The target is a bacterial protein of the N-acetyltransferase family, and the binder is a nanobody of 116 residues.

Target sequence: MKRSIELKSLGAEHQGEVMNILNYYVENSFAAYPEKKLPDAFYGNLLEMTKGYPAYVVKIDGKVIGFSFLRAYNPVAFNESAEITCFIDKDYSGKGIGKIILNKIEESGKNKGICNILASISSQNASSLKFYEKNGFVECGRFPEIGKKFGKKVDVVYMIKKINHISNN

Starting nanobody: EVQLVESGGGLVQAGGSLRLSCAASGSEFMPRHMGWYRQAPGKQRVVVASIDVNKAGDYSNSVKGRFTISRDNAKNTVYLQMNSLKPEDTAVYYCWLRQGQPLGYWGQGTQVTVSS

Co-folded model of the target and the binder:
Amino acid sequence: MKRSIELKSLGAEHQGEVMNILNYYVENSFAAYPEKKLPDAFYGNLLEMTKGYPAYVVKIDGKVIGFSFLRAYNPVAFNESAEITCFIDKDYSGKGIGKIILNKIEESGKNKGICNILASISSQNASSLKFYEKNGFVECGRFPEIGKKFGKKVDVVYMIKKINHISNN
Amino acid sequence: EVQLVESGGGLVQAGGSLRLSCAASGSEFMPRHMGWYRQAPGKQRVVVASIDVNKAGDYSNSVKGRFTISRDNAKNTVYLQMNSLKPEDTAVYYCWLRQGQPLGYWGQGTQVTVSS
């Protein structure tokens, strides 16, 4: 029997489940930049900085198994460009769920006038680089050795997808 | 743990100047954007200025020409020079930085009070 997949707006009630997913990647990967667990209260930053932008959780059988959101690329200028964050529970990765929530983010972004989505990705995060390439993102810049995690220097790779036309003139 | 410490707030008469600074510590990543938001009593937090890694500054219309944002990348420090202050500039000023993934950080805020 096919599992129930639901997309819900990111809300205060998702704090525990979202922070559990995020903190797994914080401590065990290059997908997030901090090395140590973020406190649950960090979730307030997620809610504040995504106001007015698409932000969703993906649920399977009532369980939050991923989240994604857009936020301003530059909160003062370039309002048609946004940055994306996307994390899927490790036990559900590689099953097409990332594409499902990304499609929702792009659809909602278009409806809100977003033209460009940028992803910043650690050079050590090969699976994320491949995920975005497969979904129409192209590398548009690289900041060499701008970060360090687990004793390793990393580049930050920027990838872009144009989801709408920037206004001519 | 990343810590943002604001300083330089205080009480000043209208027409005066203040310089805010915000030092980031505990981060091994240079932030792409740093900046300042402010929150006046009973109001929502609003953007004041941002500055990118290439030191290009952007300003809200209410502060253009009066405020100047700058950053020192070696010190992970952002500054806000506030000139020609008005009572309307009274607010708690929060620095912030954008760290890429998953997001960014806010400081605890510093009070600026401009007396008429």

Both chains are numbered sequentially, without an antibody numbering scheme. The site spans target loops around Tyr33 and Tyr73 to Phe78, a helix bearing Phe42 and Met49, and strands carrying Arg71, Thr85 and Ile146. All structures and binding outcomes here are computed rather than measured.

## Design 1

On a first pass, G100P/G104Q is predicted to be binding-neutral. In CDR3, Pro100 meets target Tyr33 and Val156, while the backbone hydrogen bond to target Arg71 passes to binder Gln99. Gln104 reaches target Asn45 and Met49. Lost backbone bonds to target Ile146 and Tyr33 may offset these additions, and the parent sequence stays.

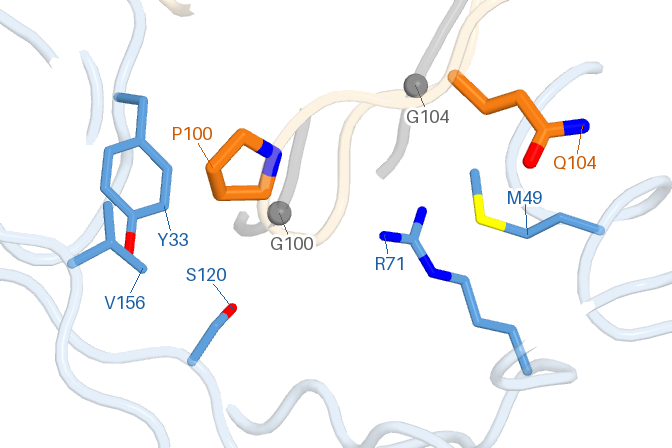
G100P/G104Q near target Tyr33, Met49, Arg71 and Val156, with old side chains gray, new ones orange and target residues blue. In every panel, a dashed line is a polar contact in that particular model; the text goes by what most predictions agree on, which may be fewer bonds.

## Design 2

For F29Y/S50W/P102E/Y105L, the computed verdict is a large loss. No reliable complex emerges, so only the old contacts offer clues. Binder Ser50 hydrogen-bonds to target Asn74, where tryptophan may be too bulky. Glu102 would bring charge to a position beside nonpolar target Leu22, Pro34 and Phe42.

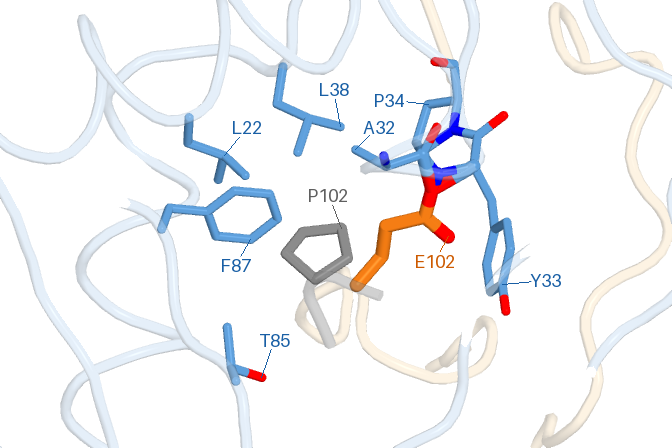
P102E with target Leu22, Tyr33, Pro34 and Thr85.

## Design 3

The predicted outcome of M30F/H33F/D58F/R98S is an improvement. In CDR2, Phe58 trades aspartate's hydrogen bond to target Asn74 for wider coverage, adding target Ala77 and Phe78 to Val76. Phe30 stays against target Ile146, and Phe33 against target Tyr73 and Asn74, though both lose hydrogen bonds. Ser98 removes a positive charge near target Arg71. Nonpolar burial and reduced repulsion may both contribute, and this becomes the parent sequence.

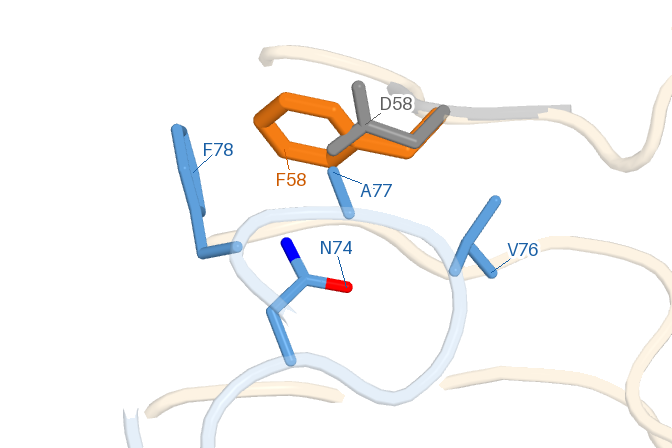
D58F with target Asn74, Val76, Ala77 and Phe78.

## Design 4

The modelled binding call for R32Y/L103N is essentially no change. Tyr32 rests against target Tyr73 and Phe143, losing arginine's hydrogen bond. The polar Asn103 keeps target Arg71 but gives up Phe42, Leu46 and Met49. New contacts from binder Gln101 and Pro102 may compensate. Neither mutation is kept.

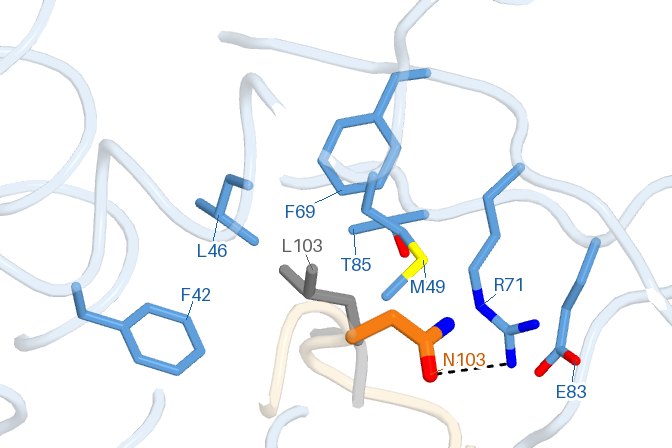
L103N with target Phe42, Leu46, Met49 and Arg71.

## Design 5

F30I/S50G is evaluated next, and the prediction is unfavorable. Its placement is uncertain. Gly50 lacks the hydroxyl that bonds to target Asn74, and the branched Ile30 may fit target Ile146 differently from phenylalanine. Either could be responsible.

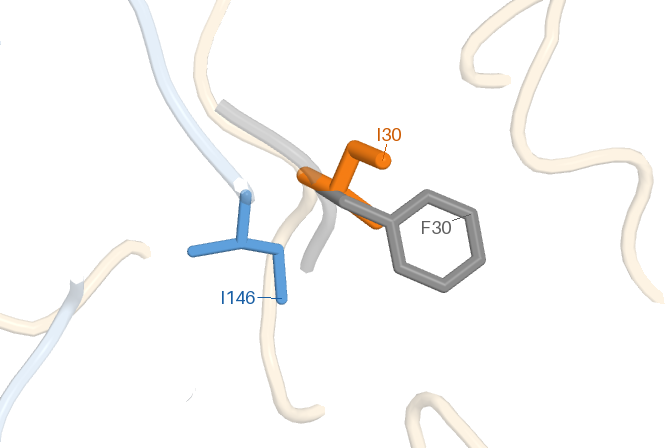
F30I beside target Ile146.

## Design 6

After R32I/G104Q, the modelled interface is plausibly more stable. Ile32 in CDR1 loses the hydrogen bond to target Tyr73 but offers a nonpolar partner to target Phe143. Gln104 lies against target Met49 and Arg71, where glycine made little contact, and binder Ser98 now hydrogen-bonds to that arginine. G104Q also appeared in the neutral first design, so its effect may depend on context. Both mutations join the parent sequence.

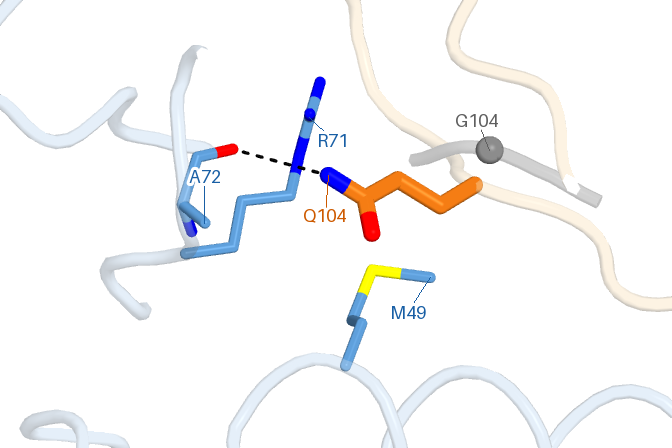
G104Q with target Met49, Arg71 and Ala72.

## Design 7

At first look, F29D/V53P/G100P/P102V is predicted to hurt binding badly. Val102 gains nonpolar neighbors and Pro100 meets target Tyr33 and Val156, while Pro53 loses a marginal contact. Asp29, however, abandons the patch Phe29 covered: target Tyr33, Gly147, Val154 and Val156. Nearby backbone bonds to target Ile146 and Lys148 vanish too, suggesting that CDR1 loosens.

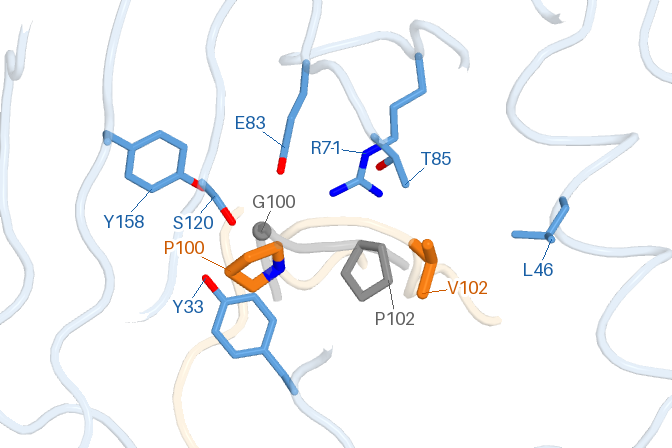
P102V/G100P with target Tyr33, Leu46, Arg71 and Thr85.

## Design 8

The computed verdict on I32L/Q101H/P102R/Y105F is a heavy loss. Leu32 and Phe105 retain their aromatic partners. His101 keeps a bond to target Ser120 but loses glutamine's bonds to target Ile84 and Thr85. Arg102 leaves target Leu22, and both new residues bond to the backbone of target Ala31. This rearrangement of CDR3 may explain the decline.

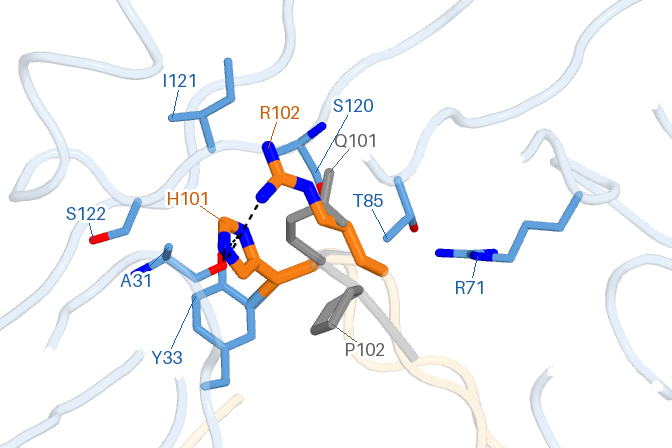
Q101H/P102R with target Ala31, Tyr33, Thr85 and Ser120.

## Design 9

The expected outcome of F58H/Y105L is a large loss. The complex cannot be modelled dependably. Histidine is more polar than the phenylalanine covering target Val76, Ala77 and Phe78, and Leu105 removes the ring beside target Phe42. Both changes could weaken nonpolar packing.

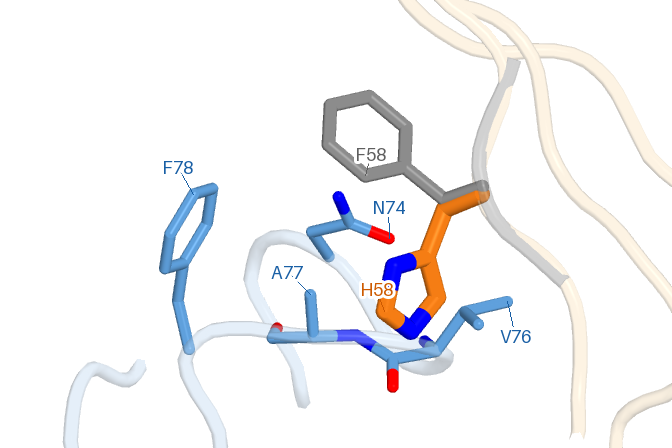
F58H, laid onto the earlier design's pose, with target Asn74, Val76, Ala77 and Phe78.

## Design 10

The predicted binding call for F30L/W96L is a steep loss. Leu30 preserves both the backbone bond and the contact with target Ile146. Leu96, much smaller than tryptophan, only grazes target Pro75, and binder Trp106 loses target Met49. The contacts point toward position 96, although it is not tested alone.

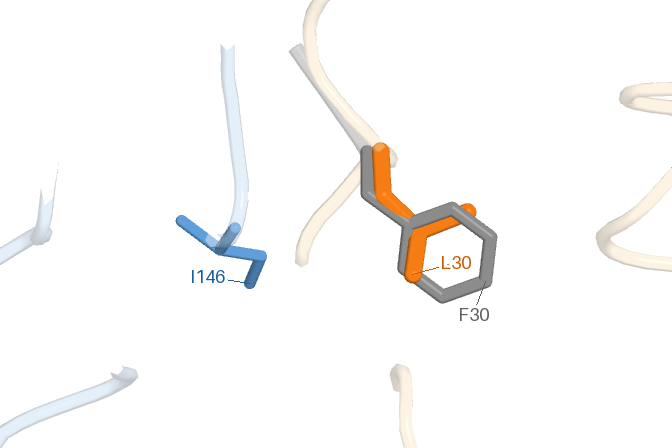
F30L beside target Ile146.

## Design 11

When S50G/S98E is evaluated, the prediction is strongly unfavorable. No trustworthy arrangement is found. The mutations remove the serines that bond to target Asn74 and Arg71. Glutamate might pair with that arginine, but its length or the nearby target Glu83 could interfere.

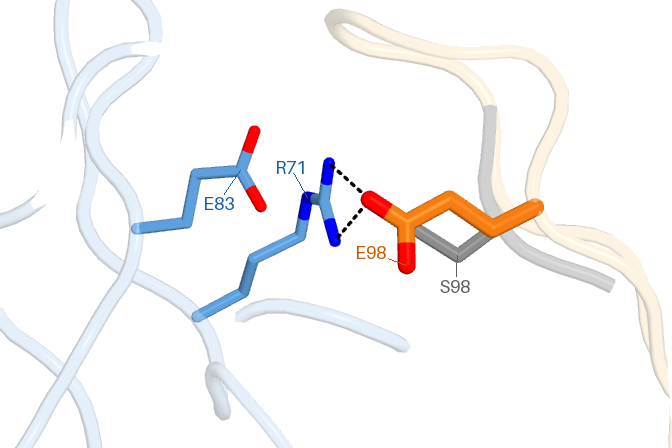
S98E with target Arg71 and Glu83.

## Design 12

After E28I/F30Y/I32T/F58I, the predicted interface is plausibly much less stable. Its geometry is unresolved. Ile28 removes the acidic group near target Lys148, Tyr30 and Thr32 add hydroxyls beside target Ile146 and Phe143, and Ile58 offers less surface to the target loop around Val76. Their effects cannot be separated.

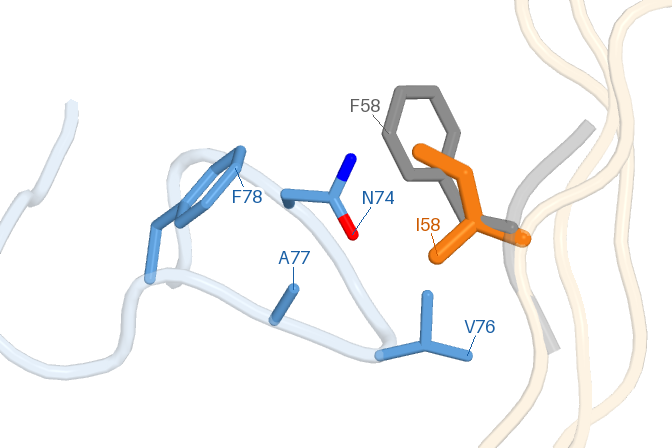
F58I with target Asn74, Val76, Ala77 and Phe78.

## Design 13

An initial prediction for F30W/I32L/G100E/P102L suggests serious harm to binding. The nanobody finds no convincing placement. Trp30 adds bulk beside target Ile146, and Leu32 reshapes the partner of target Phe143. Replacing both Gly100, which bonds to target Arg71, and the rigid Pro102 could also alter the CDR3 conformation.

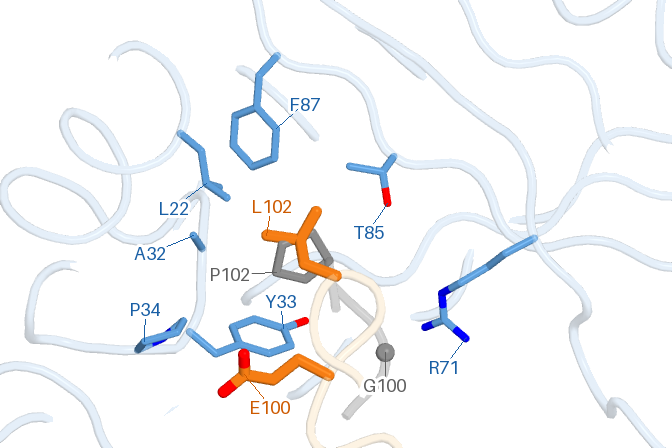
P102L/G100E with target Leu22, Tyr33, Arg71 and Thr85.

## Design 14

For F30Y/S98L, the modelled verdict is a large loss. Tyr30 keeps phenylalanine's interactions with target Ile146. Leu98 touches target Arg71 but cannot reproduce serine's hydrogen bond, and binder Gln101, Gln104 and Trp106 each lose contact. A larger residue at 98 may therefore displace CDR3.

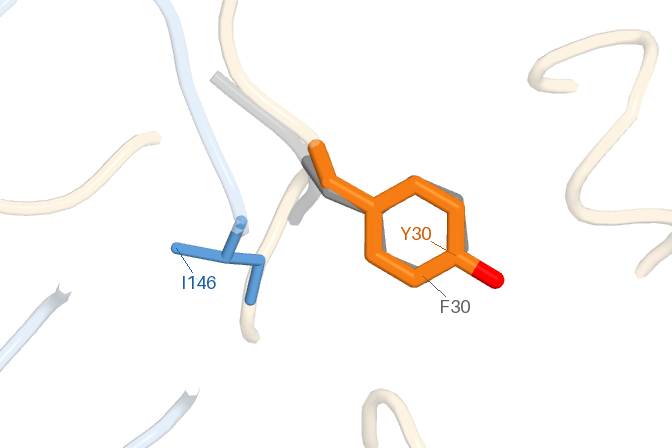
F30Y beside target Ile146.

## Design 15

The computed outcome of F33T/L103I is a severe loss. Ile103 keeps target Pro34 and adds Phe42, and binder Glu28 gains a salt bridge to target Lys148. Yet the short Thr33 no longer reaches target Tyr73 or Asn74, and binder Gln101 loses its bond to target Thr85. These losses apparently outweigh the additions.

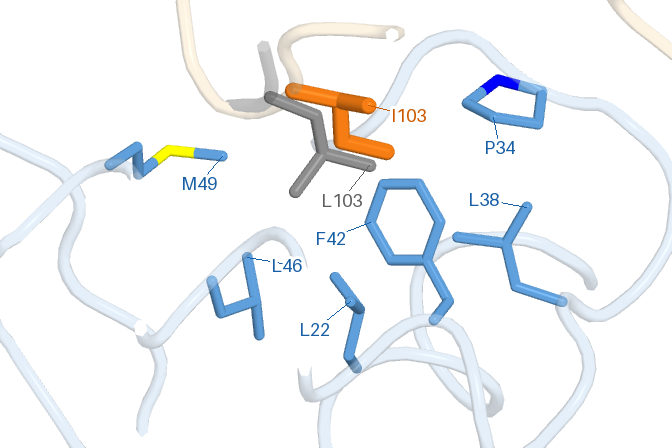
L103I with target Pro34, Phe42, Leu46 and Met49.

## Design 16

The predicted binding call for F29S/Q99K is a major loss. There is no credible complex to inspect. Serine is too small to cover target Tyr33, Val154 and Val156 as Phe29 does. Lys99 adds positive charge at a position that only brushes target Tyr33, and its effect is unclear.

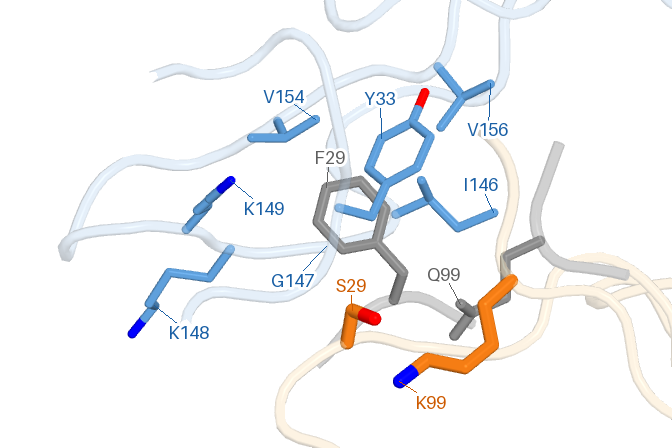
F29S/Q99K with target Tyr33, Lys148, Val154 and Val156.

## Design 17

On evaluation, G100F/Q101L receives a strongly unfavorable prediction. The binding mode is left undetermined. Leucine cannot make the side-chain hydrogen bonds of Gln101 to target Ile84, Thr85 and Ser120, and Phe100 may crowd the loop near target Arg71.

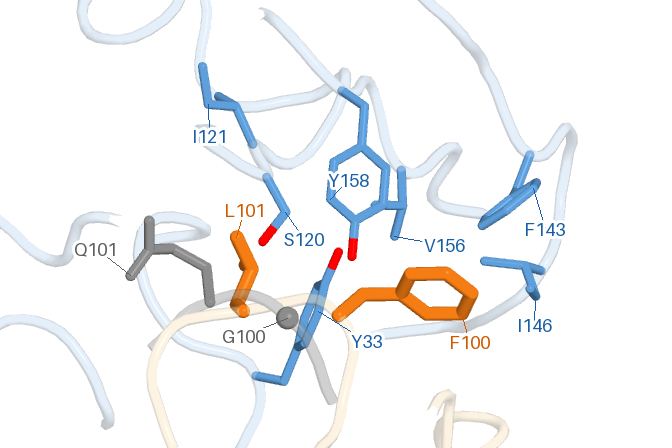
Q101L/G100F with target Tyr33, Ser120, Phe143 and Val156.

## Design 18

After V53R/G100P, the modelled interface is plausibly more stable. Arg53 in CDR2 only skims target Phe143 and Ile146. Pro100 meets target Val156 as binder Phe29 releases it, and binder Gln99 again takes over the backbone bond to target Arg71. Binder Gln101 loses its bond to target Thr85. Proline may stiffen CDR3, but it also appeared in neutral and unfavorable designs, and the contacts do not fully explain the gain. Both mutations are kept.

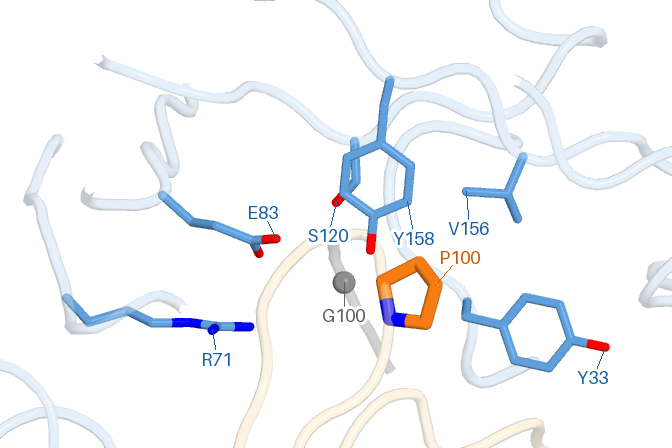
G100P with target Tyr33, Arg71, Ser120 and Val156.

## What the target asks of a binder

Design 18 is the best overall, carrying M30F/R32I/H33F/V53R/D58F/R98S/G100P/G104Q. It is predicted to bind far better than the starting nanobody, with moderate confidence in the interface.

Final nanobody: EVQLVESGGGLVQAGGSLRLSCAASGSEFFPIFMGWYRQAPGKQRVVVASIDRNKAGFYSNSVKGRFTISRDNAKNTVYLQMNSLKPEDTAVYYCWLSQPQPLQYWGQGTQVTVSS

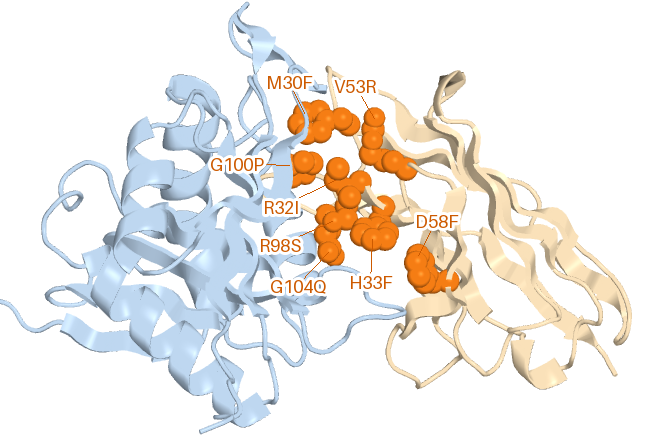
The final complex, with the target pale blue, the binder pale orange and side chains that differ from the start as orange spheres.

The predictions favor broad nonpolar coverage of the target loop from Tyr73 to Phe78, supplied by binder Phe33, Phe58 and Trp96, with Ser50 bonding to target Asn74. On the target strand bearing Phe143 and Ile146, they favor nonpolar partners such as binder Ile32 and Phe30.

In CDR3, the favored arrangement surrounds target Arg71 with a small, neutral Ser98, backbone hydrogen bonds and Gln104. Binder Pro100, Gln101 and Pro102 fit near target Val156, Ser120 and Thr85, respectively, while binder Leu103, Tyr105 and Trp106 cover the target helix around Phe42 and Met49.

The predictions disfavor designs with small polar residues at binder positions 29 or 33, smaller side chains at 58 or 96, bulk at 98, or replacements for Ser50, Gln101 or Pro102. Because every design combines mutations, these preferences remain inferences about the individual positions.